The target is a TfoX N-terminal domain-containing protein from the Terrabacteria group.

Target sequence: MRTPLPHPDLLERIRAELAAEPSTMEKAMFGVRCFMVNDKLVVGARKNGDLLVRVPAERHDELLDQPGASQSEMGAGRSMGPGWISVAAQALDTDEALAYWVEIALDHNRRITGAHS

Starting minibinder sequence: RRERKLAVLARVIGLGMEVYGVDDVERVAREHGADDDNLEDYVEKVADSEELIEYYKRRLRELVEKEGSERARRLLRELEEAVSE

Here is the predicted structure of the unmutated complex.
Amino acid sequence: MRTPLPHPDLLERIRAELAAEPSTMEKAMFGVRCFMVNDKLVVGARKNGDLLVRVPAERHDELLDQPGASQSEMGAGRSMGPGWISVAAQALDTDEALAYWVEIALDHNRRITGAHS
Amino acid sequence: RRERKLAVLARVIGLGMEVYGVDDVERVAREHGADDDNLEDYVEKVADSEELIEYYKRRLRELVEKEGSERARRLLRELEEAVSE
């Protein structure tokens, strides 16, 4: 039996969510496995299994109310500012929960890069 | 005080990642030997590097001048205060 840790599969689950996106690239930056679309980060997998999510700044406060969501930080008390949300691994147990965050990040990515037709 | 400096820098770096991209921030970090650290270690290295602090001040000034960014203006003031003691 593998441990009940979702983290070994999180990267593959993110890859599946992004499979239809052109220009997807993975890059390890600052200890985060960053998933880039159109040269901009959409989500990142942190080593502890948490998901770093790029969201619209105007939705930041509302999205903090979601299960497992918190202000992204660079150490305790060191907020990265609006638009950076961390989602706890325990809140990502279902594909629907992961898709919710990935779709928000992709919608934001399309808006800031203009990648649509 | 160092904890305030780090808190301001985290928001400055977060804004830089938002505006210029995480990969641009990582490239600058790599040019200063800080590219393999986690985010907490990176902000610590920035706090100890006059060169990186000046880089982020310059980026904030650009955002104020080119975009009228109120966030960048506030962060620039806070950063200048935090580094001057």

All structures and binding effects described here came from computation, not from experiment.

The verdict on the first design, Leu6→Ile/Glu18→Asp/Tyr42→Phe, was much weaker predicted binding than the starting binder, which remained the reference. Ile6 still lay against target Arg78 and Phe42 against target Phe30, while Asp18 formed a salt bridge with target Arg54. Salt bridges to target Lys27 also appeared, but binder Met17 lost its packing on target Phe30 and Met74. The new charge pairs may have been poor compensation for that nonpolar contact.

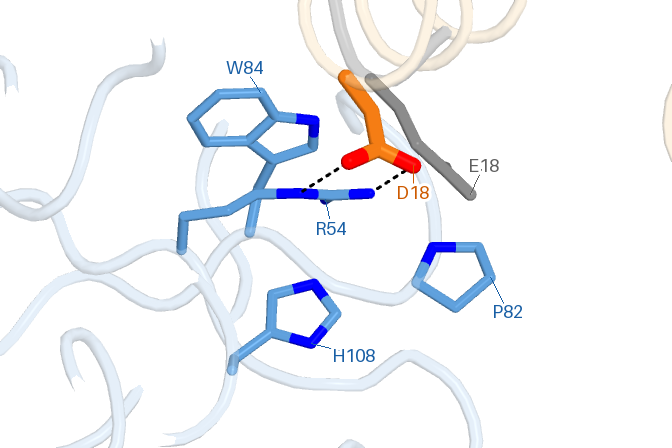
Glu18→Asp near target Arg54 and Trp84, with the old side chain in gray, the new one in orange and target residues in blue. Dashes in these pictures mark polar contacts in a single prediction; the text follows the consensus of the predictions, so the two can differ.

With Ala10→Tyr in place, the reference was expected to be the better binder by far. Ala10, in the binder's first helix, had nestled against target Met74 and Arg78. The tyrosine design could not be placed reliably on the target, which suggested that a space suited to a methyl group could not hold an aromatic ring.

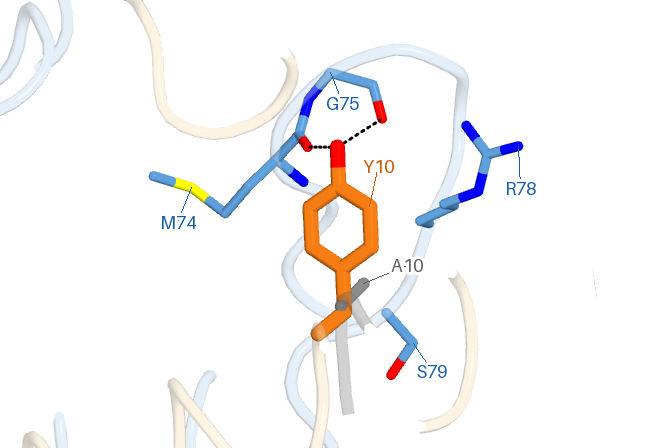
Ala10→Tyr beside target Met74, Gly75, Arg78 and Ser79.

Glu18→Asp/Glu40→Phe/Val43→Thr gave a much poorer binder in the prediction. In the third helix, Phe40 kept contact with target Met74 and Gly75 but could not replace the glutamate's salt bridge to target Arg78, and the more polar Thr43 only grazed Met74. Asp18 paired with target Arg54, while binder Met17 again lost target Phe30 and Met74. Any of the three mutations could have contributed.

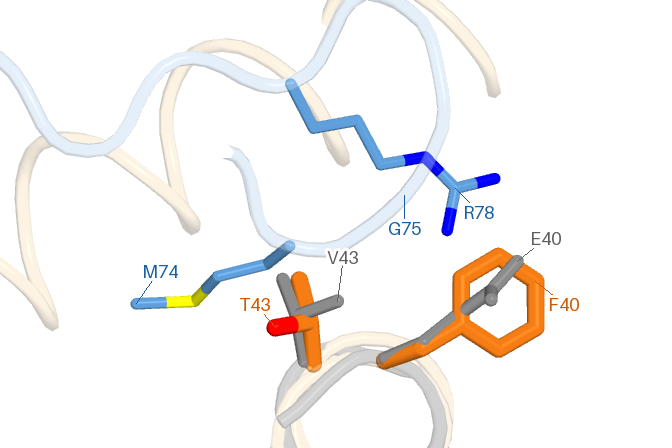
Glu40→Phe/Val43→Thr with target Met74, Gly75 and Arg78.

Glu44→Phe was predicted to be a wash. This third-helix position exchanged a salt bridge with target Arg78 for packing against the same residue. An aromatic ring can lie favorably along an arginine, so the new contact may have made up for the old one, or the salt bridge may have mattered little.

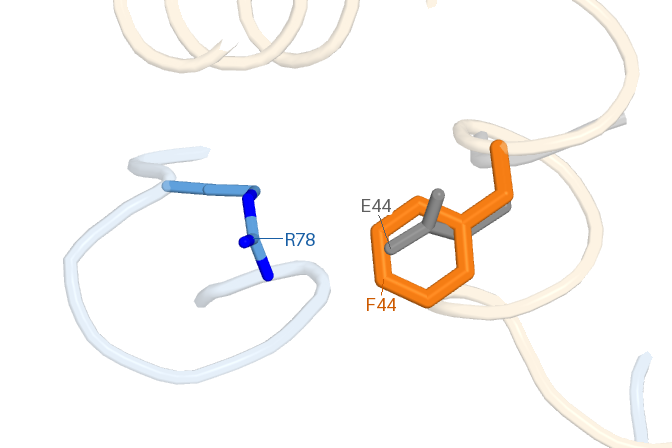
Glu44→Phe next to target Arg78.

Glu40→Gly was modelled as binding more loosely than the reference. Without a side chain, position 40 lost its salt bridge to target Arg78 and nearly all its contact with target Met74 and Gly75. This single mutation pointed to a useful role for Glu40, although charge, packing and glycine's tendency to destabilize helices could not be told apart.

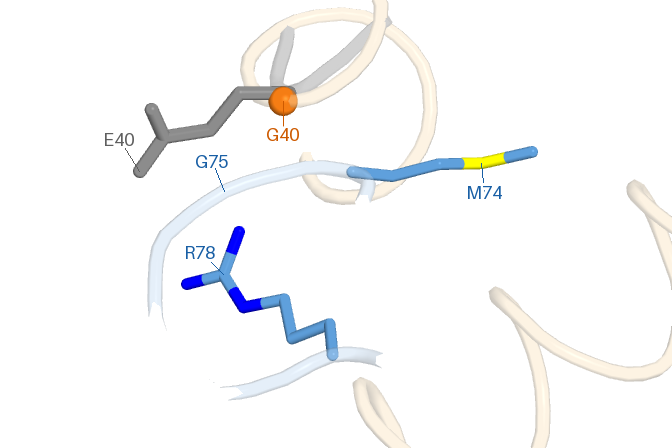
Glu40→Gly with target Met74, Gly75 and Arg78.

For Leu6→Lys/Asn38→Ile/Val43→Gln, the computed change in binding was a large decrease. In the reference, Leu6 rested on target Arg78, Val43 rested on target Met74, and the loop residue Asn38 brushed target Phe30. No dependable bound arrangement emerged for the new design. A positive charge beside arginine and a polar amide beside methionine were both plausible liabilities.

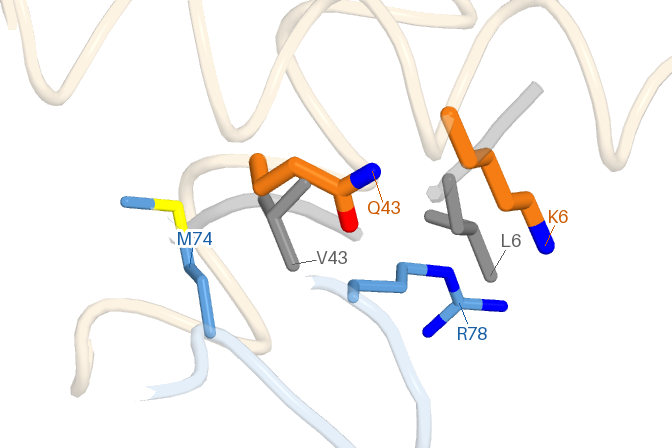
Leu6→Lys/Val43→Gln near target Met74 and Arg78.

The verdict on Ala10→His was sharply reduced predicted binding. As with tyrosine, the alanine's fit against target Met74 and Arg78 gave way to an uncertain placement of the whole binder. Since two chemically different rings had the same effect, bulk was the simplest explanation.

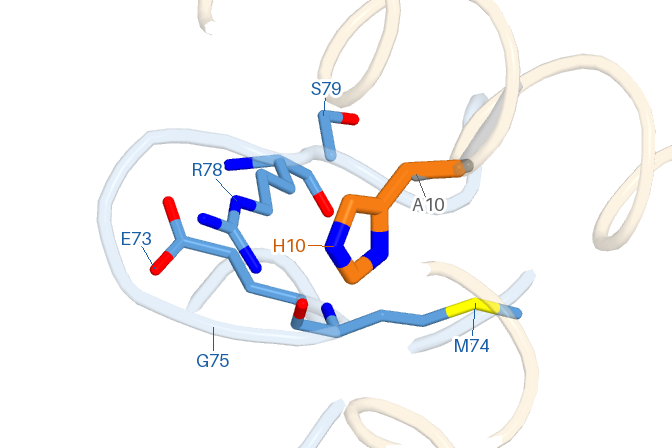
Ala10→His laid onto the reference's pose, with target Met74, Arg78 and Ser79.

Had Glu26→Gln/Leu39→His/Glu40→Asp been adopted, predicted binding would have fallen far below the reference. Gln26 hydrogen-bonded to the backbone of target Ala28 but left target Phe30. His39 kept leucine's contacts with target Phe30 and Met74, though with a more polar side chain. The shorter Asp40 bonded to the backbone of target Gly75 and no longer paired with target Arg78, so keeping the charge did not preserve the salt bridge. Binder Met17 also lost packing.

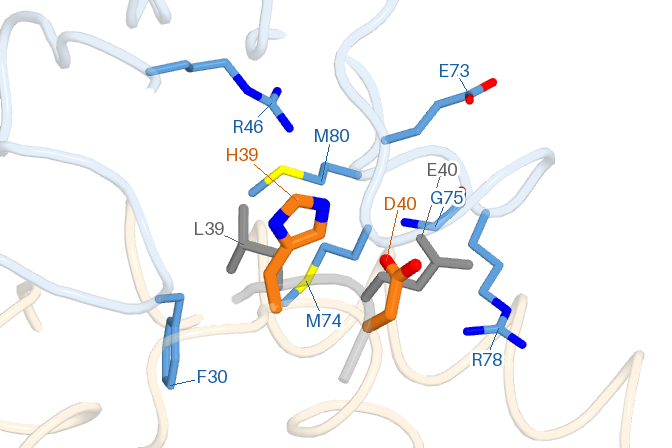
Leu39→His/Glu40→Asp among target Phe30, Met74, Gly75 and Arg78.

Ala7→Leu/Glu26→Asp/Glu40→Arg made for a binder expected to be much poorer than the reference. Leu7 gained contact with target Arg78, and Asp26 stayed against target Met29 and Phe30. Arg40, however, put a positive charge close to target Arg78, where there had been a salt bridge, and binder Arg11 lost its backbone hydrogen bond with target Ser79. Repulsion was a reasonable suspect, though this design did not isolate it.

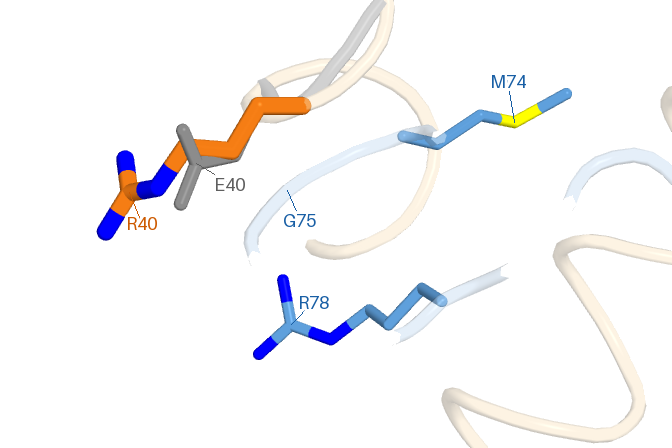
Glu40→Arg with target Met74, Gly75 and Arg78.

Ile13→Leu/Asp23→Glu/Asp36→Val was computed to be neither a gain nor a setback. Leu13 touched target Met74 as isoleucine had, Glu23 traded target Met36 for a salt bridge with target Lys27, and Val36, in a loop, only just reached target Phe30. Two conservative substitutions and a peripheral one apparently left the important contacts intact.

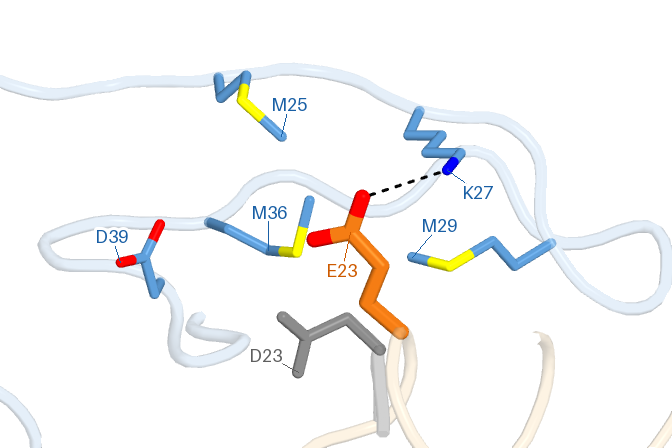
Asp23→Glu near target Lys27, Met29 and Met36.

Asp37→Asn came out indistinguishable from the reference in predicted binding. The aspartate had skimmed target Phe30 and Gly31. With asparagine, the backbone of this loop residue hydrogen-bonded to target Gly31 and Lys47. Such bonds may bring little net benefit when they replace bonds to water.

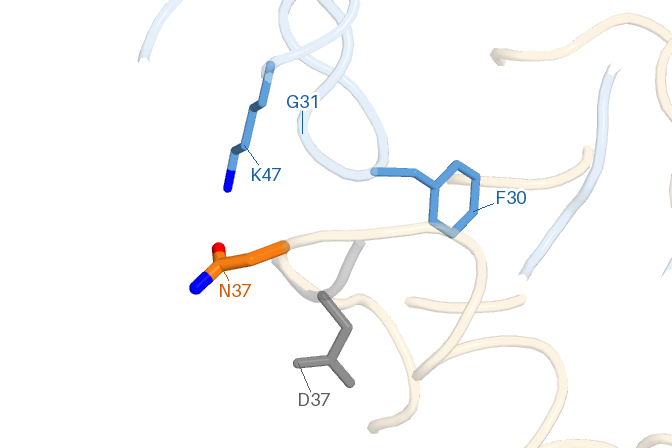
Asp37→Asn with target Phe30, Gly31 and Lys47.

For Val25→Ile, the modelled change in binding was a decrease. Either side chain reached target Phe30 from the second helix, but with isoleucine, binder Met17 lost target Phe30 and Met74. Binder Asp23 also left target Met29, pairing with target Lys27 while approaching the like-charged target Asp39. One extra carbon seemed enough to disturb a closely fitted cluster.

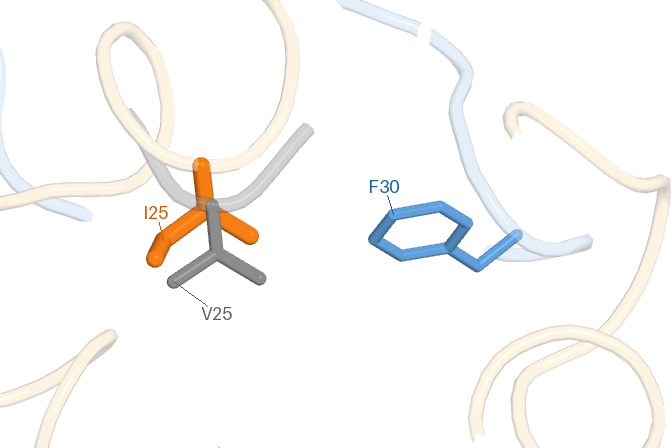
Val25→Ile beside target Phe30.

The verdict on Arg11→Asp/Leu15→Phe/Asp23→Lys was a large loss of predicted affinity. The binder sat differently on the target. Position 11 gave up its backbone bond with target Ser79 and formed salt bridges with target Lys40 and Arg54. Phe15 met target Asp39, while Lys23 lost the aspartate's contacts with target Met29 and Met36. The new interactions apparently did not repay the loss of the original arrangement.

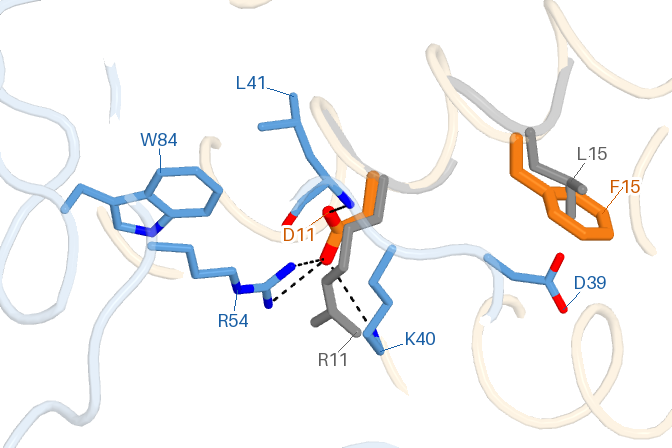
Arg11→Asp/Leu15→Phe, with the old binder laid onto the new pose, near target Asp39, Lys40 and Arg54.

With Asp23→Glu alone, the design was expected to match the reference. The longer side chain kept target Met29, lost target Met36 and reached target Lys27 to form a salt bridge. As in the earlier design containing this mutation, the exchange appeared to be an even one, and the starting binder was still the reference.

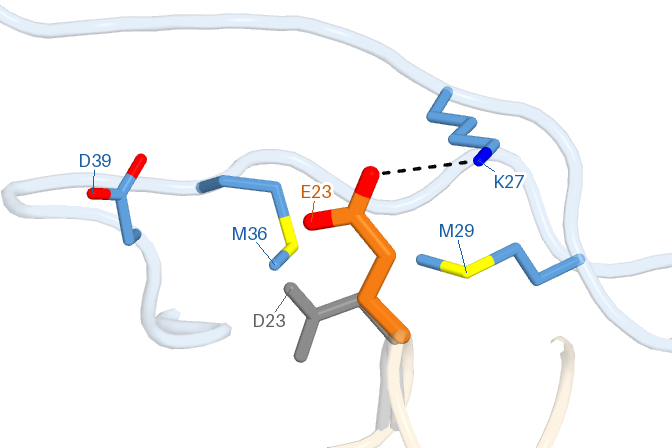
Asp23→Glu with target Lys27, Met29, Met36 and Asp39.

Ala7→Gln/Glu26→Asp/Asp37→Val produced a better predicted binder and became the new reference. Where alanine had hardly reached the target, Gln7 lay along target Arg78 and hydrogen-bonded to the backbone of target Gly77. Asp26 retained target Met29 and Phe30, and Val37 replaced a charged group near Phe30 with nonpolar packing. Binder Val22 also gained contact with that ring, and binder Leu39 formed a backbone-to-backbone hydrogen bond with the same residue. Fuller enclosure of Phe30 and the reach of Gln7 may both have helped, but their shares could not be separated. All three mutations were carried forward.

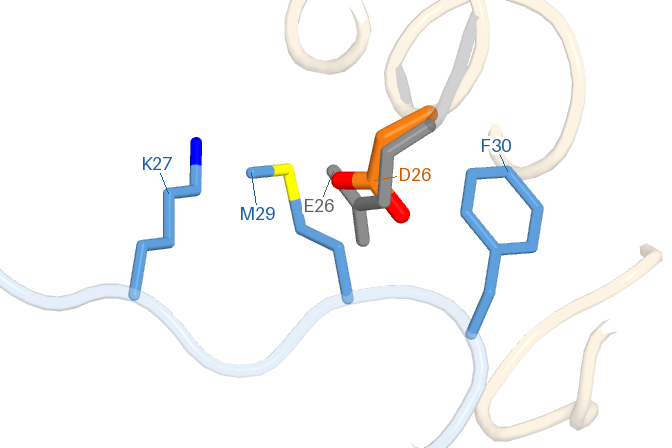
Glu26→Asp near target Lys27, Met29 and Phe30.

Glu40→Lys was predicted to be a major setback from this new reference. The lysine still lay against target Met74 and Gly75, but it brought a like charge close to target Arg78. Binder Met17 lost target Met74, and binder Val22 lost target Phe30. Because position 40 kept its packing partners, the result supported the inference that its negative charge mattered.

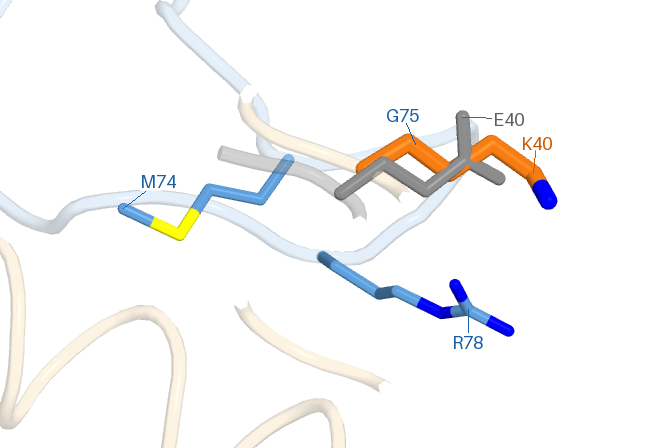
Glu40→Lys with target Met74, Gly75 and Arg78.

Arg71→Ile was modelled as binding about as tightly as the reference and was not kept. The arginine, in the fifth helix, had touched target Pro82, whereas isoleucine made no consistent contact. Binder Arg11 meanwhile gained packing against target Ser79 and Gly81. The lost contact was probably either minor or offset by these gains.

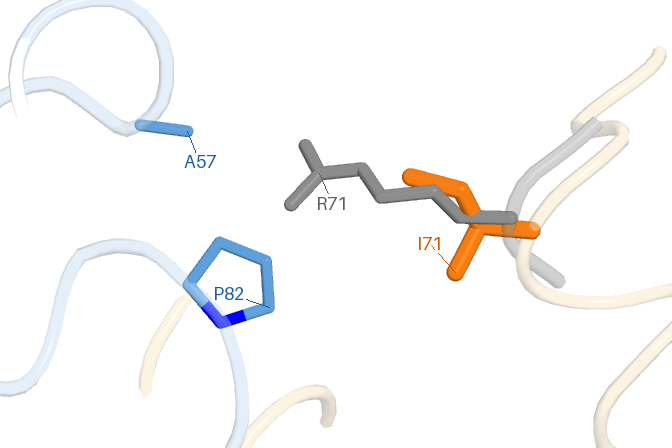
Arg71→Ile near target Ala57 and Pro82.

For Glu18→Gln, the computed change in binding was an increase, and the mutation was kept. Glu18 had rested against target Arg54 without forming a salt bridge. Gln18 preserved that packing, added contact with target Trp84 and hydrogen-bonded to the backbone of target Pro82, while its own backbone bonded to Arg54. An amide can donate a hydrogen bond to a backbone carbonyl, which a carboxylate cannot, and this may explain the advantage. Aspartate here had formed a salt bridge with Arg54, but only in designs that carried other mutations and fared badly.

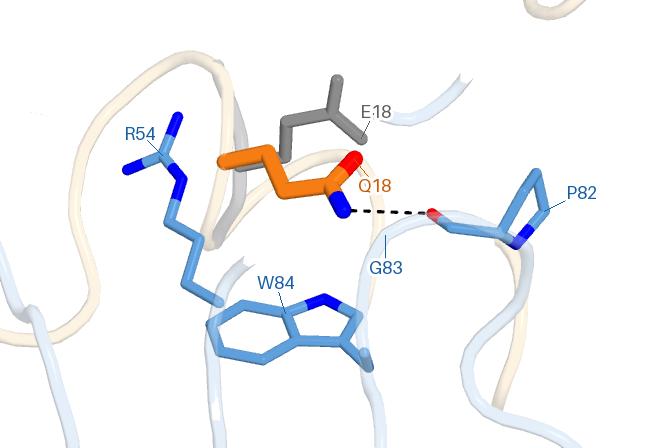
Glu18→Gln among target Arg54, Pro82, Gly83 and Trp84.

The best design overall carried Ala7→Gln/Glu18→Gln/Glu26→Asp/Asp37→Val. It was predicted to bind far better than the starting binder, and its interface was modelled with confidence.

Final sequence: RRERKLQVLARVIGLGMQVYGVDDVDRVAREHGADDVNLEDYVEKVADSEELIEYYKRRLRELVEKEGSERARRLLRELEEAVSE

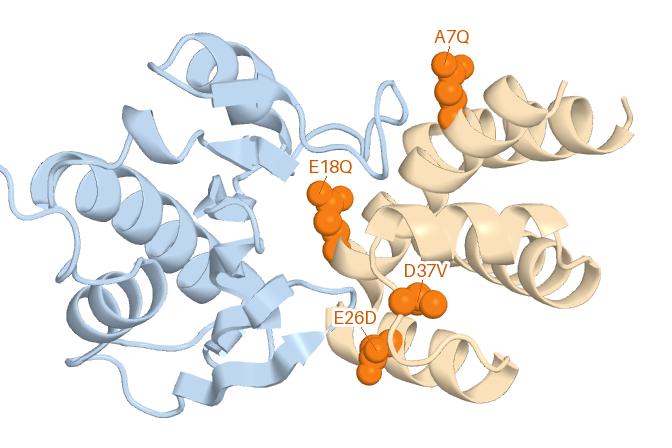
The whole final complex, with the target in pale blue, the binder in pale orange and the side chains that differ from the start as orange spheres.

Taken together, the predictions favored a closely fitted nonpolar surface around target Phe30 and Met74. Binder Val22, Val25, Ala29, Val37 and Tyr42 surrounded the phenylalanine, with Asp26 alongside. Binder Ala10, Ile13 and Val43 met the methionine, and binder Met17 and Leu39 touched both. Small size appeared important at position 10, and valine was preferred to isoleucine at 25. Loss of Met17 packing repeatedly accompanied weaker predicted binding, although that residue was never itself mutated.

Around target Arg78, the predictions favored glutamate at binder position 40, probably for both its charge and its reach. Binder Leu6 and Gln7 supplied packing there, and binder Glu3 and Glu44 added salt bridges, though position 44 also accepted phenylalanine. The backbones of binder Arg11 and Gly14 tied the first helix to target Ser79 and Trp84, respectively, and glutamine at position 18 suited the site formed by target Arg54, Pro82 and Trp84.

The predictions argued against rings at binder position 10 and against glycine or a positive charge at 40. Polar replacements at 39 and 43 also looked unfavorable, though they were tried only in combination. Extra salt bridges to target Lys27 or Arg54 never came with a predicted gain, and the favored designs added packing and hydrogen bonds to the target's backbone while preserving the nonpolar core.